# An antibody Fv against a DinI-like protein from Erwinia

The binder covers a mostly helical surface of its target, a DinI-like family protein from Erwinia. Acidic side chains and arginines lie along one helix, which ends in a more hydrophobic stretch and a short loop. A second helix borders the patch.

Target sequence: MRVDITLDRKHNLSKEALDDLRAELHRRVLTVFPATKVILRSAAVPAIEMAGFNLASDRETLNQILQEVLKLDPEADYGA

Starting heavy and light variable domains: VH: QITLKESGPTLVKPTQTLTLTCTVSGFSLTSNAIHWIRQPPGKALEWLGVIFKGDIKRYNAAFMSRLTITKDNSKNQVVLTMNNMDPVDTATYYCARLSWDPFILDYWGQGTLVTVSS VL: DIQMTQSPSSLSASVGDRVTITCKASQDIHNFVAWYQQKPGKAPKLLIYDATNLQTGVPDRFSGSGYGTDFTFTISSLQPEDIATYFCQQEGLLPFTFGQGTKLEIK

In silico complex, binder last:
């Protein structure tokens, strides 16, 4: 299983902030789906790709994790 | 007010099946995961498993052959079942909630001591 | 499984002393370490999360540091109410794993 996330470069995340977000996403995804490769990058065209998540319920669970993590910006402004 | 409380037998004989219930209040099991963790007397905590807000369950490999976690969202209950109990399974058993923001075990039950003895 | 090796196993100190406890993870866990206080007969109480962040309501004499594999927990000025067992937990990968604990006594 693999999830590949491209964040919009306009968010202007530092390398450290992106690394922290990647680590956070990695631990949350692997807590539920332990055999998953998680890729996070910053580029001009945002995208989310999910490979190997064939059950609709698994894709929904993964989407909820992504929404929660993306709201937890590495800058820690969301509810901190 | 968020609470978790473990309930069930405090004495179990070797080979018997343990059933513990975690009753939660102040939050919904449809939106929260519940972890089971135990602590043998004088020893480190051991993570047993988790049931997520859906039907997804994860178990510690050391216990997975005899461990089952189920839940009833409408009753606010999570049930731990552990087969073939042995005296080494004597421990205080906790249920705890995993928060996602921040990613922590933020609320724990008071724990229940389960003694496995003839 | 990620092993958490904690030291010392026990510690005796005076009120006002600076106390330091360490944990070492068997692999890189970023900053995903929590520190707990546990008093006899009670559930663990979370003090520090993500290595350095103080949980709400926890006195600021408690602090944490570290990254990767080596983590430190500090009580800057020991108080009488700090008698407890303290332990680390890695929160990076399941199964969550815990240090053996440090029993803190006041002499």

Residues are numbered sequentially along each chain, not by an antibody scheme. All structures and binding outcomes here are computed predictions, not measurements. Each trial makes substitutions in the parent, the best design so far, and is compared with it.

## The CDR-H3 loop

Q: How does heavy D101K affect predicted binding?

A: It is neutral, and the parent stays. The aspartate only grazes target R28, and the lysine finds no lasting partner. Heavy I56 also loses its contact with target V32, at no evident cost.

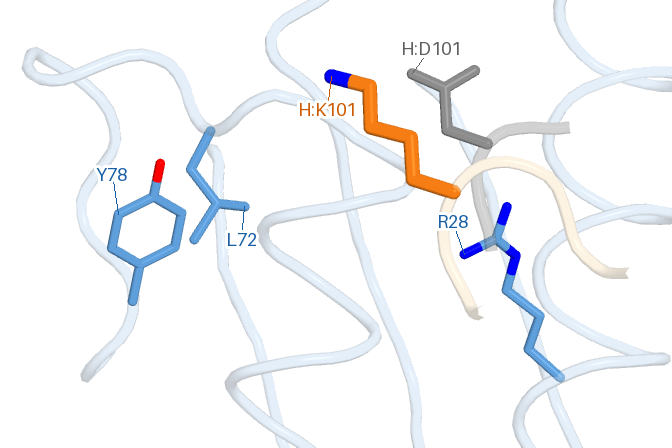
Heavy D101K is shown with target R28, L72 and Y78, the old side chain in gray, the new in orange and the target residues in blue. Each close-up shows one of several predicted models, with close polar atoms joined by dashes; the discussion ignores those that don't recur across predictions.

Q: Is there any binding penalty from heavy W100Q + heavy F103Q?

A: Yes, a large one is predicted. In the parent, heavy W100 rests against target R28 and V32 and makes a backbone hydrogen bond to R28, while heavy F103 lies over target R27, R28 and T31. With two glutamines, the binder cannot be placed reliably. Lost aromatic packing is a likely cause, but this trial cannot divide the blame.

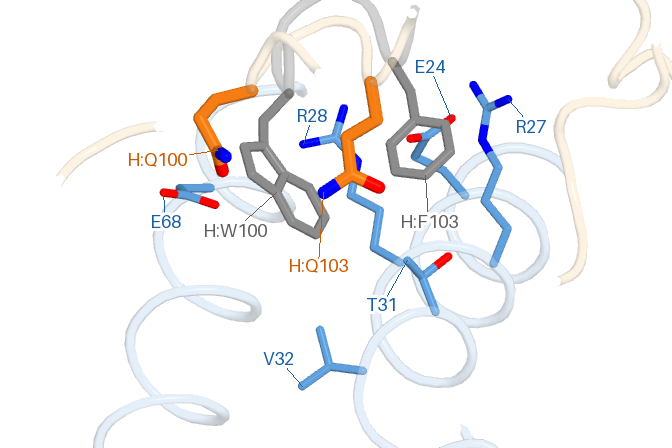
Heavy W100Q + heavy F103Q is laid onto the parent's pose beside target R27, R28, T31 and V32.

Q: Is the heavy D101M variant a stronger binder than the parent?

A: No, it is predicted to be equivalent and is not kept. Methionine trades the aspartate's glancing contact with target R28 for packing against target L72. Acidic, basic and hydrophobic residues all fare alike, suggesting that this position contributes little.

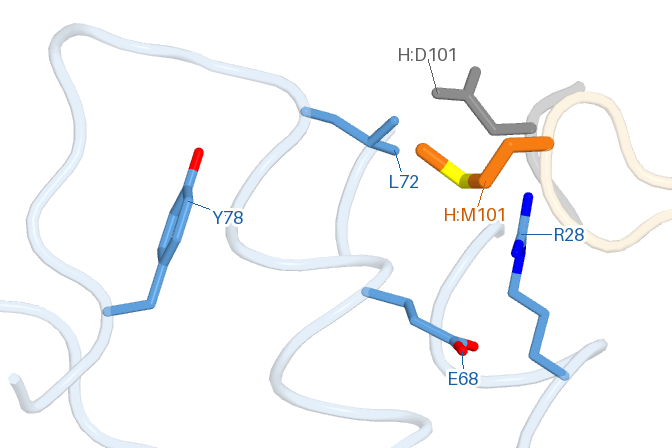
Heavy D101M is shown with target R28, E68, L72 and Y78.

Q: Would heavy F103Y + light L94G be worth keeping?

A: No, modelled binding declines sharply. Heavy F103 and light L94, in CDR-L3, both press on target T31 in the parent, and the variant has no dependable pose. Tyrosine adds a hydroxyl that may not fit, while glycine removes a hydrophobic side chain. Either or both could be responsible.

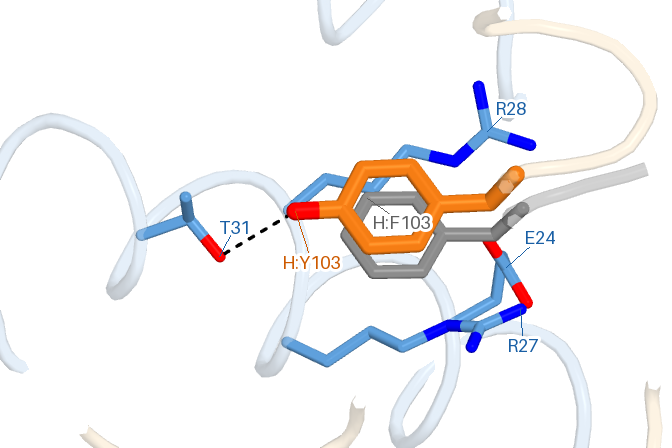
Heavy F103Y is shown with target E24, R27, R28 and T31.

Q: Does the heavy F103T variant hold the target more tightly?

A: Seemingly not; its predicted grip loosens greatly, and no convincing complex emerges. Threonine is probably too small to replace a ring that spans target R27, R28 and T31. Although arginines are charged, their long stems and flat ends make good packing surfaces for aromatic rings.

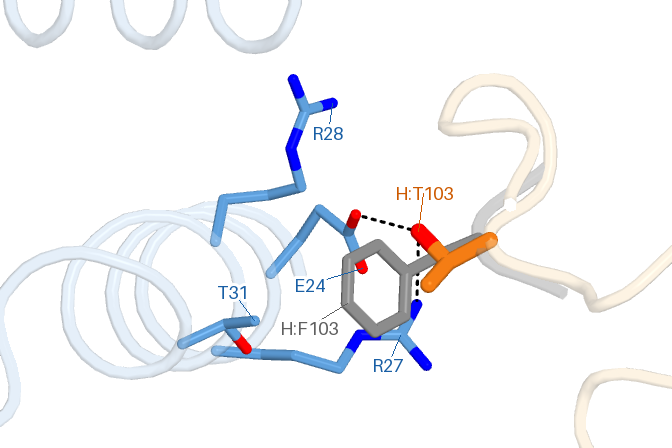
Heavy F103T is shown with target E24, R27, R28 and T31.

## Both ends of the target helix

Q: Is light H30W, in CDR-L1, harmful or helpful to the complex?

A: It is predicted to be harmful. Histidine hydrogen-bonds to target D20 and touches target A23, whereas tryptophan keeps only the A23 contact. The larger ring apparently cannot make up for the lost bond.

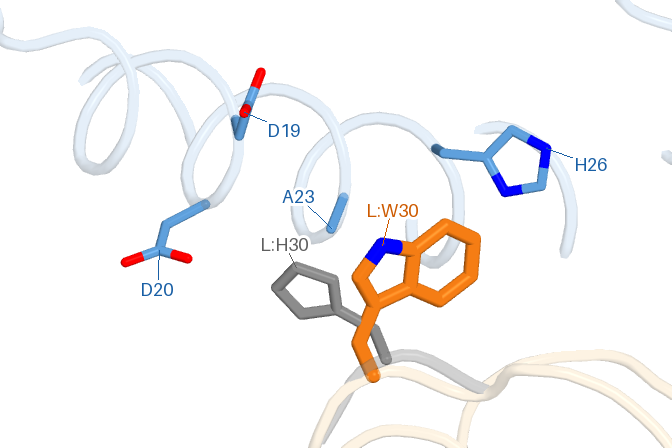
Light H30W is shown with target D19, D20, A23 and H26.

Q: What does heavy R58K, in CDR-H2, do to binding?

A: Predicted binding suffers. Both residues lie against target P34, but only arginine hydrogen-bonds to the backbone of target V32. Since the charge is unchanged, the missing bond is the likely cause.

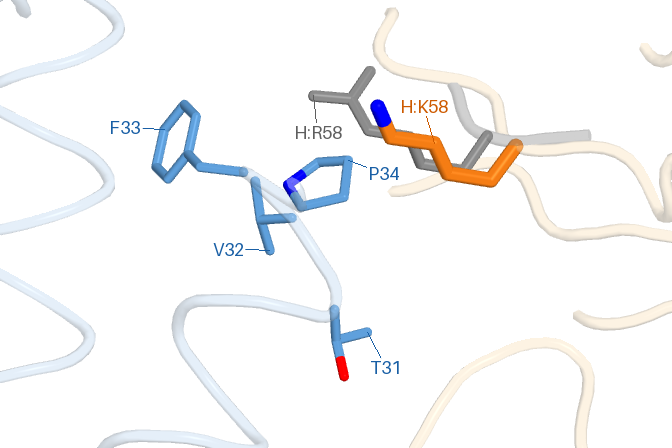
Heavy R58K is shown with target T31, V32, F33 and P34.

## Around target A23 and R27

Q: Does light E91D, in CDR-L3, carry a binding penalty?

A: None; the prediction is a bonus, and this variant becomes the parent. The glutamate makes a backbone hydrogen bond to target R27, while the aspartate forms a salt bridge with it. Shortening the side chain by one carbon seems to place the same charge where the arginine can use it.

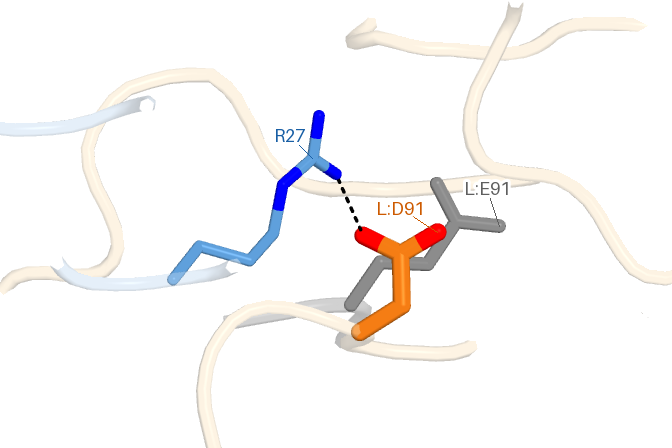
Light E91D is shown with target R27.

Q: Does light H30I + light L93Y make a stronger binder than the new parent?

A: No, it is predicted to be far weaker, with no trustworthy pose. Isoleucine cannot supply the histidine's hydrogen bond to target D20, and tyrosine may be too bulky where light L93 meets target L30. Their separate effects are unknown.

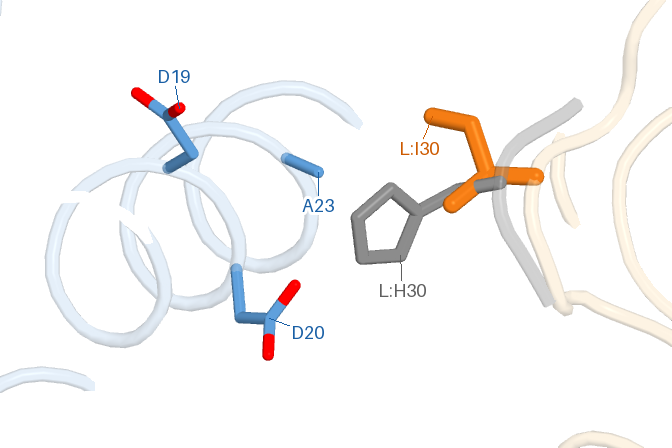
Light H30I is shown with target D19, D20 and A23.

Q: Would heavy F103D + light F32W be worth adopting?

A: No, computed binding falls steeply, and the binder's placement becomes uncertain. In the parent, both phenylalanines lie against target R27, with light F32, in CDR-L1, also covering target A23 and E24. Replacing one ring with a small acid while enlarging the other probably disrupts that packing.

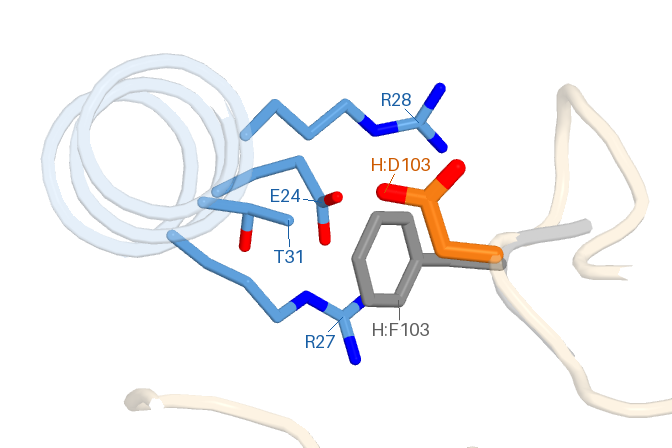
Heavy F103D is laid onto the parent's pose beside target E24, R27, R28 and T31.

Q: Does light F32Y tighten the hold on the target?

A: Seemingly not; the modelled grip loosens. Tyrosine retains the packing on target A23, E24 and R27, and adds hydrogen bonds to the backbone of A23 and E24 and to the E24 side chain. Meanwhile, light L93 loses touch with target L30. The contacts do not clearly explain the result, though burying a hydroxyl can cost more than its new bonds repay.

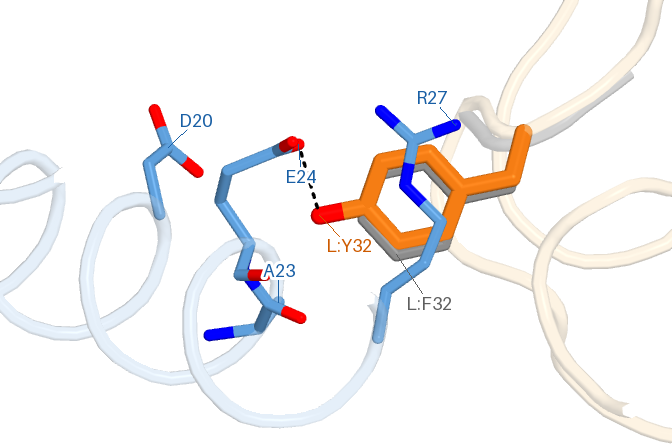
Light F32Y is shown with target D20, A23, E24 and R27.

Q: Does heavy F103N help or harm the complex?

A: It does severe harm in the prediction, leaving no reliable pose. Like threonine, asparagine is small and polar, and presumably cannot cover target R27, R28 and T31 as the ring does.

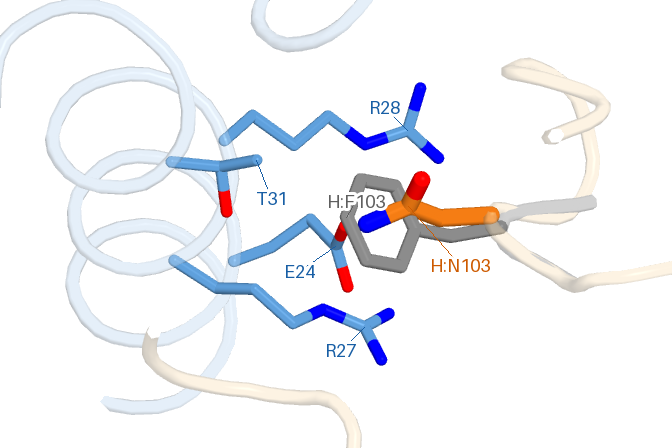
Heavy F103N is laid onto the parent's pose beside target E24, R27, R28 and T31.

Q: What is the effect of light D91S on binding?

A: Predicted binding is essentially unaltered, so aspartate stays. The salt bridge to target R27 gives way to backbone and side-chain hydrogen bonds with the same residue. A short polar side chain that engages the arginine appears sufficient, even without a charge.

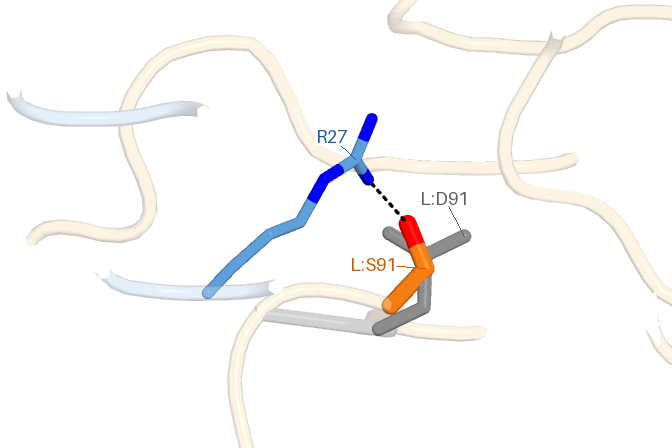
Light D91S is shown with target R27.

Q: Is there a penalty for heavy F103D + light F32E?

A: Yes, the computed penalty is large, and the complex cannot be modelled with confidence. Two acids might seem natural partners for target R27 and R28, but they replace both rings that contact R27. Opposite charge seems a poor substitute for that packing.

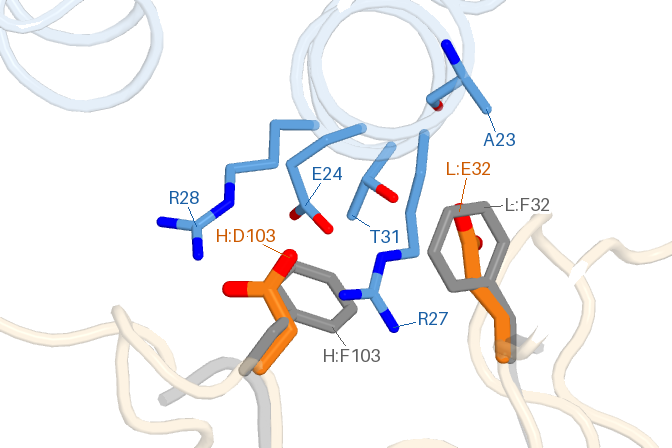
Heavy F103D + light F32E is laid onto the parent's pose beside target A23, E24, R27, R28 and T31.

Q: Is the light D91W variant stronger than the parent?

A: No, it is expected to bind more weakly. Tryptophan gives up the salt bridge and only brushes target R27. Light F96 gains a contact with target T31 while light L93 loses target L30, suggesting that the bulky ring also shifts its neighbours.

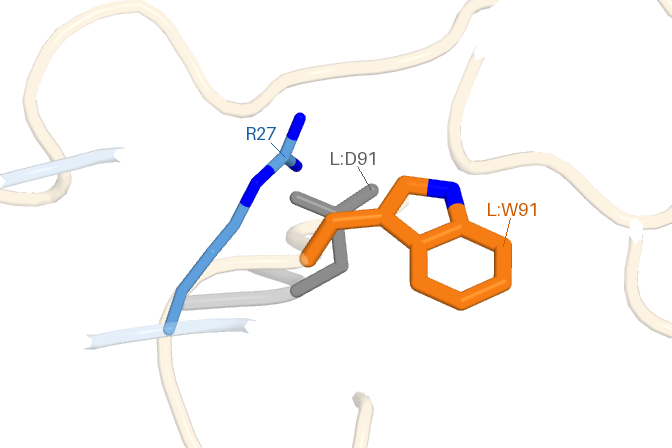
Light D91W is shown with target R27.

Q: Would light F32W be worth keeping on its own?

A: No, predicted binding declines. Tryptophan still covers target A23 and R27, and exchanges packing on target E24 for a hydrogen bond. Elsewhere, heavy K53 gains contact with target T61, and light D91 adds a backbone hydrogen bond to target R27. However, light H30 loses its bond and packing with target D20, and heavy R58 loses its bond to the target V32 backbone. The larger ring may reseat the binder at the expense of both ends of the helix.

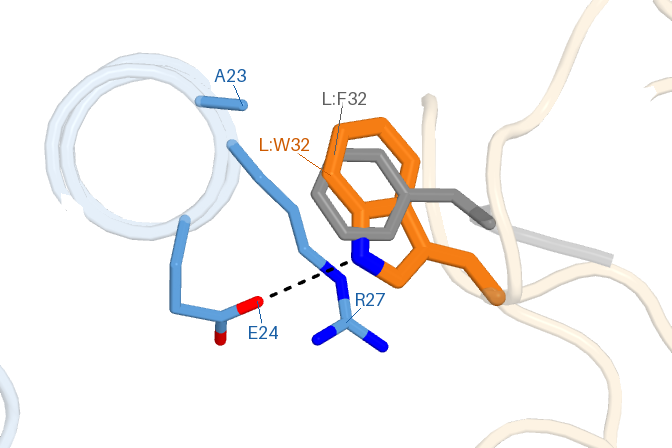
Light F32W is shown with target A23, E24 and R27.

## CDR-H2 and the target backbone

Q: Does the heavy R58N variant grip the target more tightly?

A: Seemingly yes, by prediction, and it becomes the parent. Asparagine preserves the contact with target P34 and the hydrogen bond to the target V32 backbone, and adds another to the backbone of target T31. The gain comes even though light L93 loses contact with target L30. Together with the lysine result, this suggests that backbone bonding matters more here than positive charge.

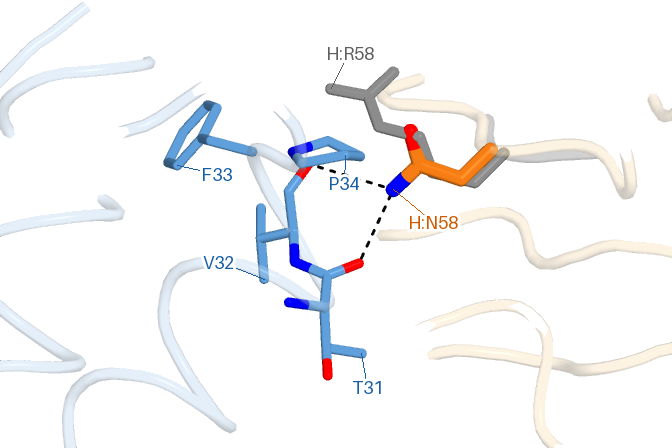
Heavy R58N is shown with target T31, V32, F33 and P34.

Q: Is heavy F52H + light N31K harmful or helpful?

A: It is predicted to be helpful, and both substitutions are carried forward. Histidine keeps the phenylalanine's packing on target T31 and V32 and adds a hydrogen bond to the T31 backbone. In CDR-L1, the asparagine has no stable target contact, and the lysine just reaches target E24. The new bond and a loose charge attraction are both plausible contributors, but neither substitution is tested alone.

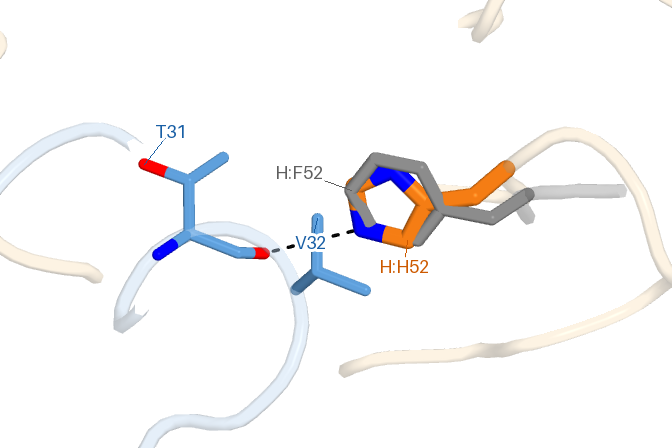
Heavy F52H is shown with target T31 and V32.

## The whole interface

The best design carries heavy F52H + heavy R58N + light N31K + light E91D. It is predicted to bind far better than the starting design, and its interface is modelled with confidence.

Final sequences: VH: QITLKESGPTLVKPTQTLTLTCTVSGFSLTSNAIHWIRQPPGKALEWLGVIHKGDIKNYNAAFMSRLTITKDNSKNQVVLTMNNMDPVDTATYYCARLSWDPFILDYWGQGTLVTVSS VL: DIQMTQSPSSLSASVGDRVTITCKASQDIHKFVAWYQQKPGKAPKLLIYDATNLQTGVPDRFSGSGYGTDFTFTISSLQPEDIATYFCQQDGLLPFTFGQGTKLEIK

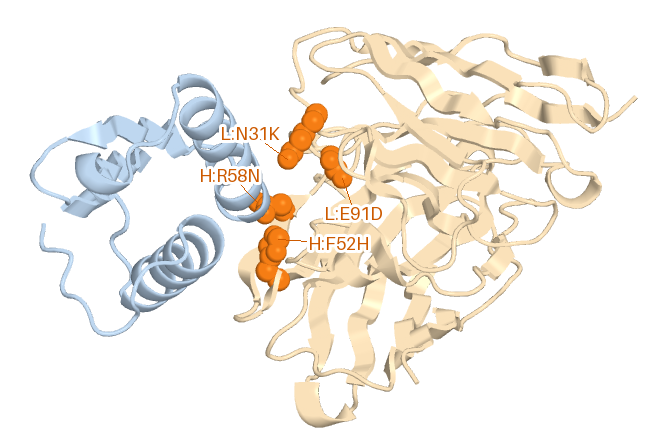
The final complex is shown with the target in pale blue, the binder in pale orange and the substituted side chains as orange spheres.

At the centre of this site, the predictions favor aromatic packing over target R27 and R28. Heavy 103 needs a side chain like phenylalanine, since small polar replacements are very costly. Light 32 also prefers phenylalanine, even though tyrosine and tryptophan offer extra hydrogen bonds. Heavy W100 and light L93 and L94 supply further packing and are sensible to retain, although none is tested alone.

Around that core, the predictions favor compact polar residues: aspartate or serine at light 91 for target R27, histidine at light 30 for target D20, and asparagine at heavy 58 for the backbone of target T31 and V32. Heavy H52 and light K31 are favored as a pair, while heavy 101 accepts quite different side chains.

For predicted binding, avoid trading the central rings for small polar or acidic groups, placing tryptophan at light 30, 32 or 91, or giving up the hydrogen bonds at either end of the target helix.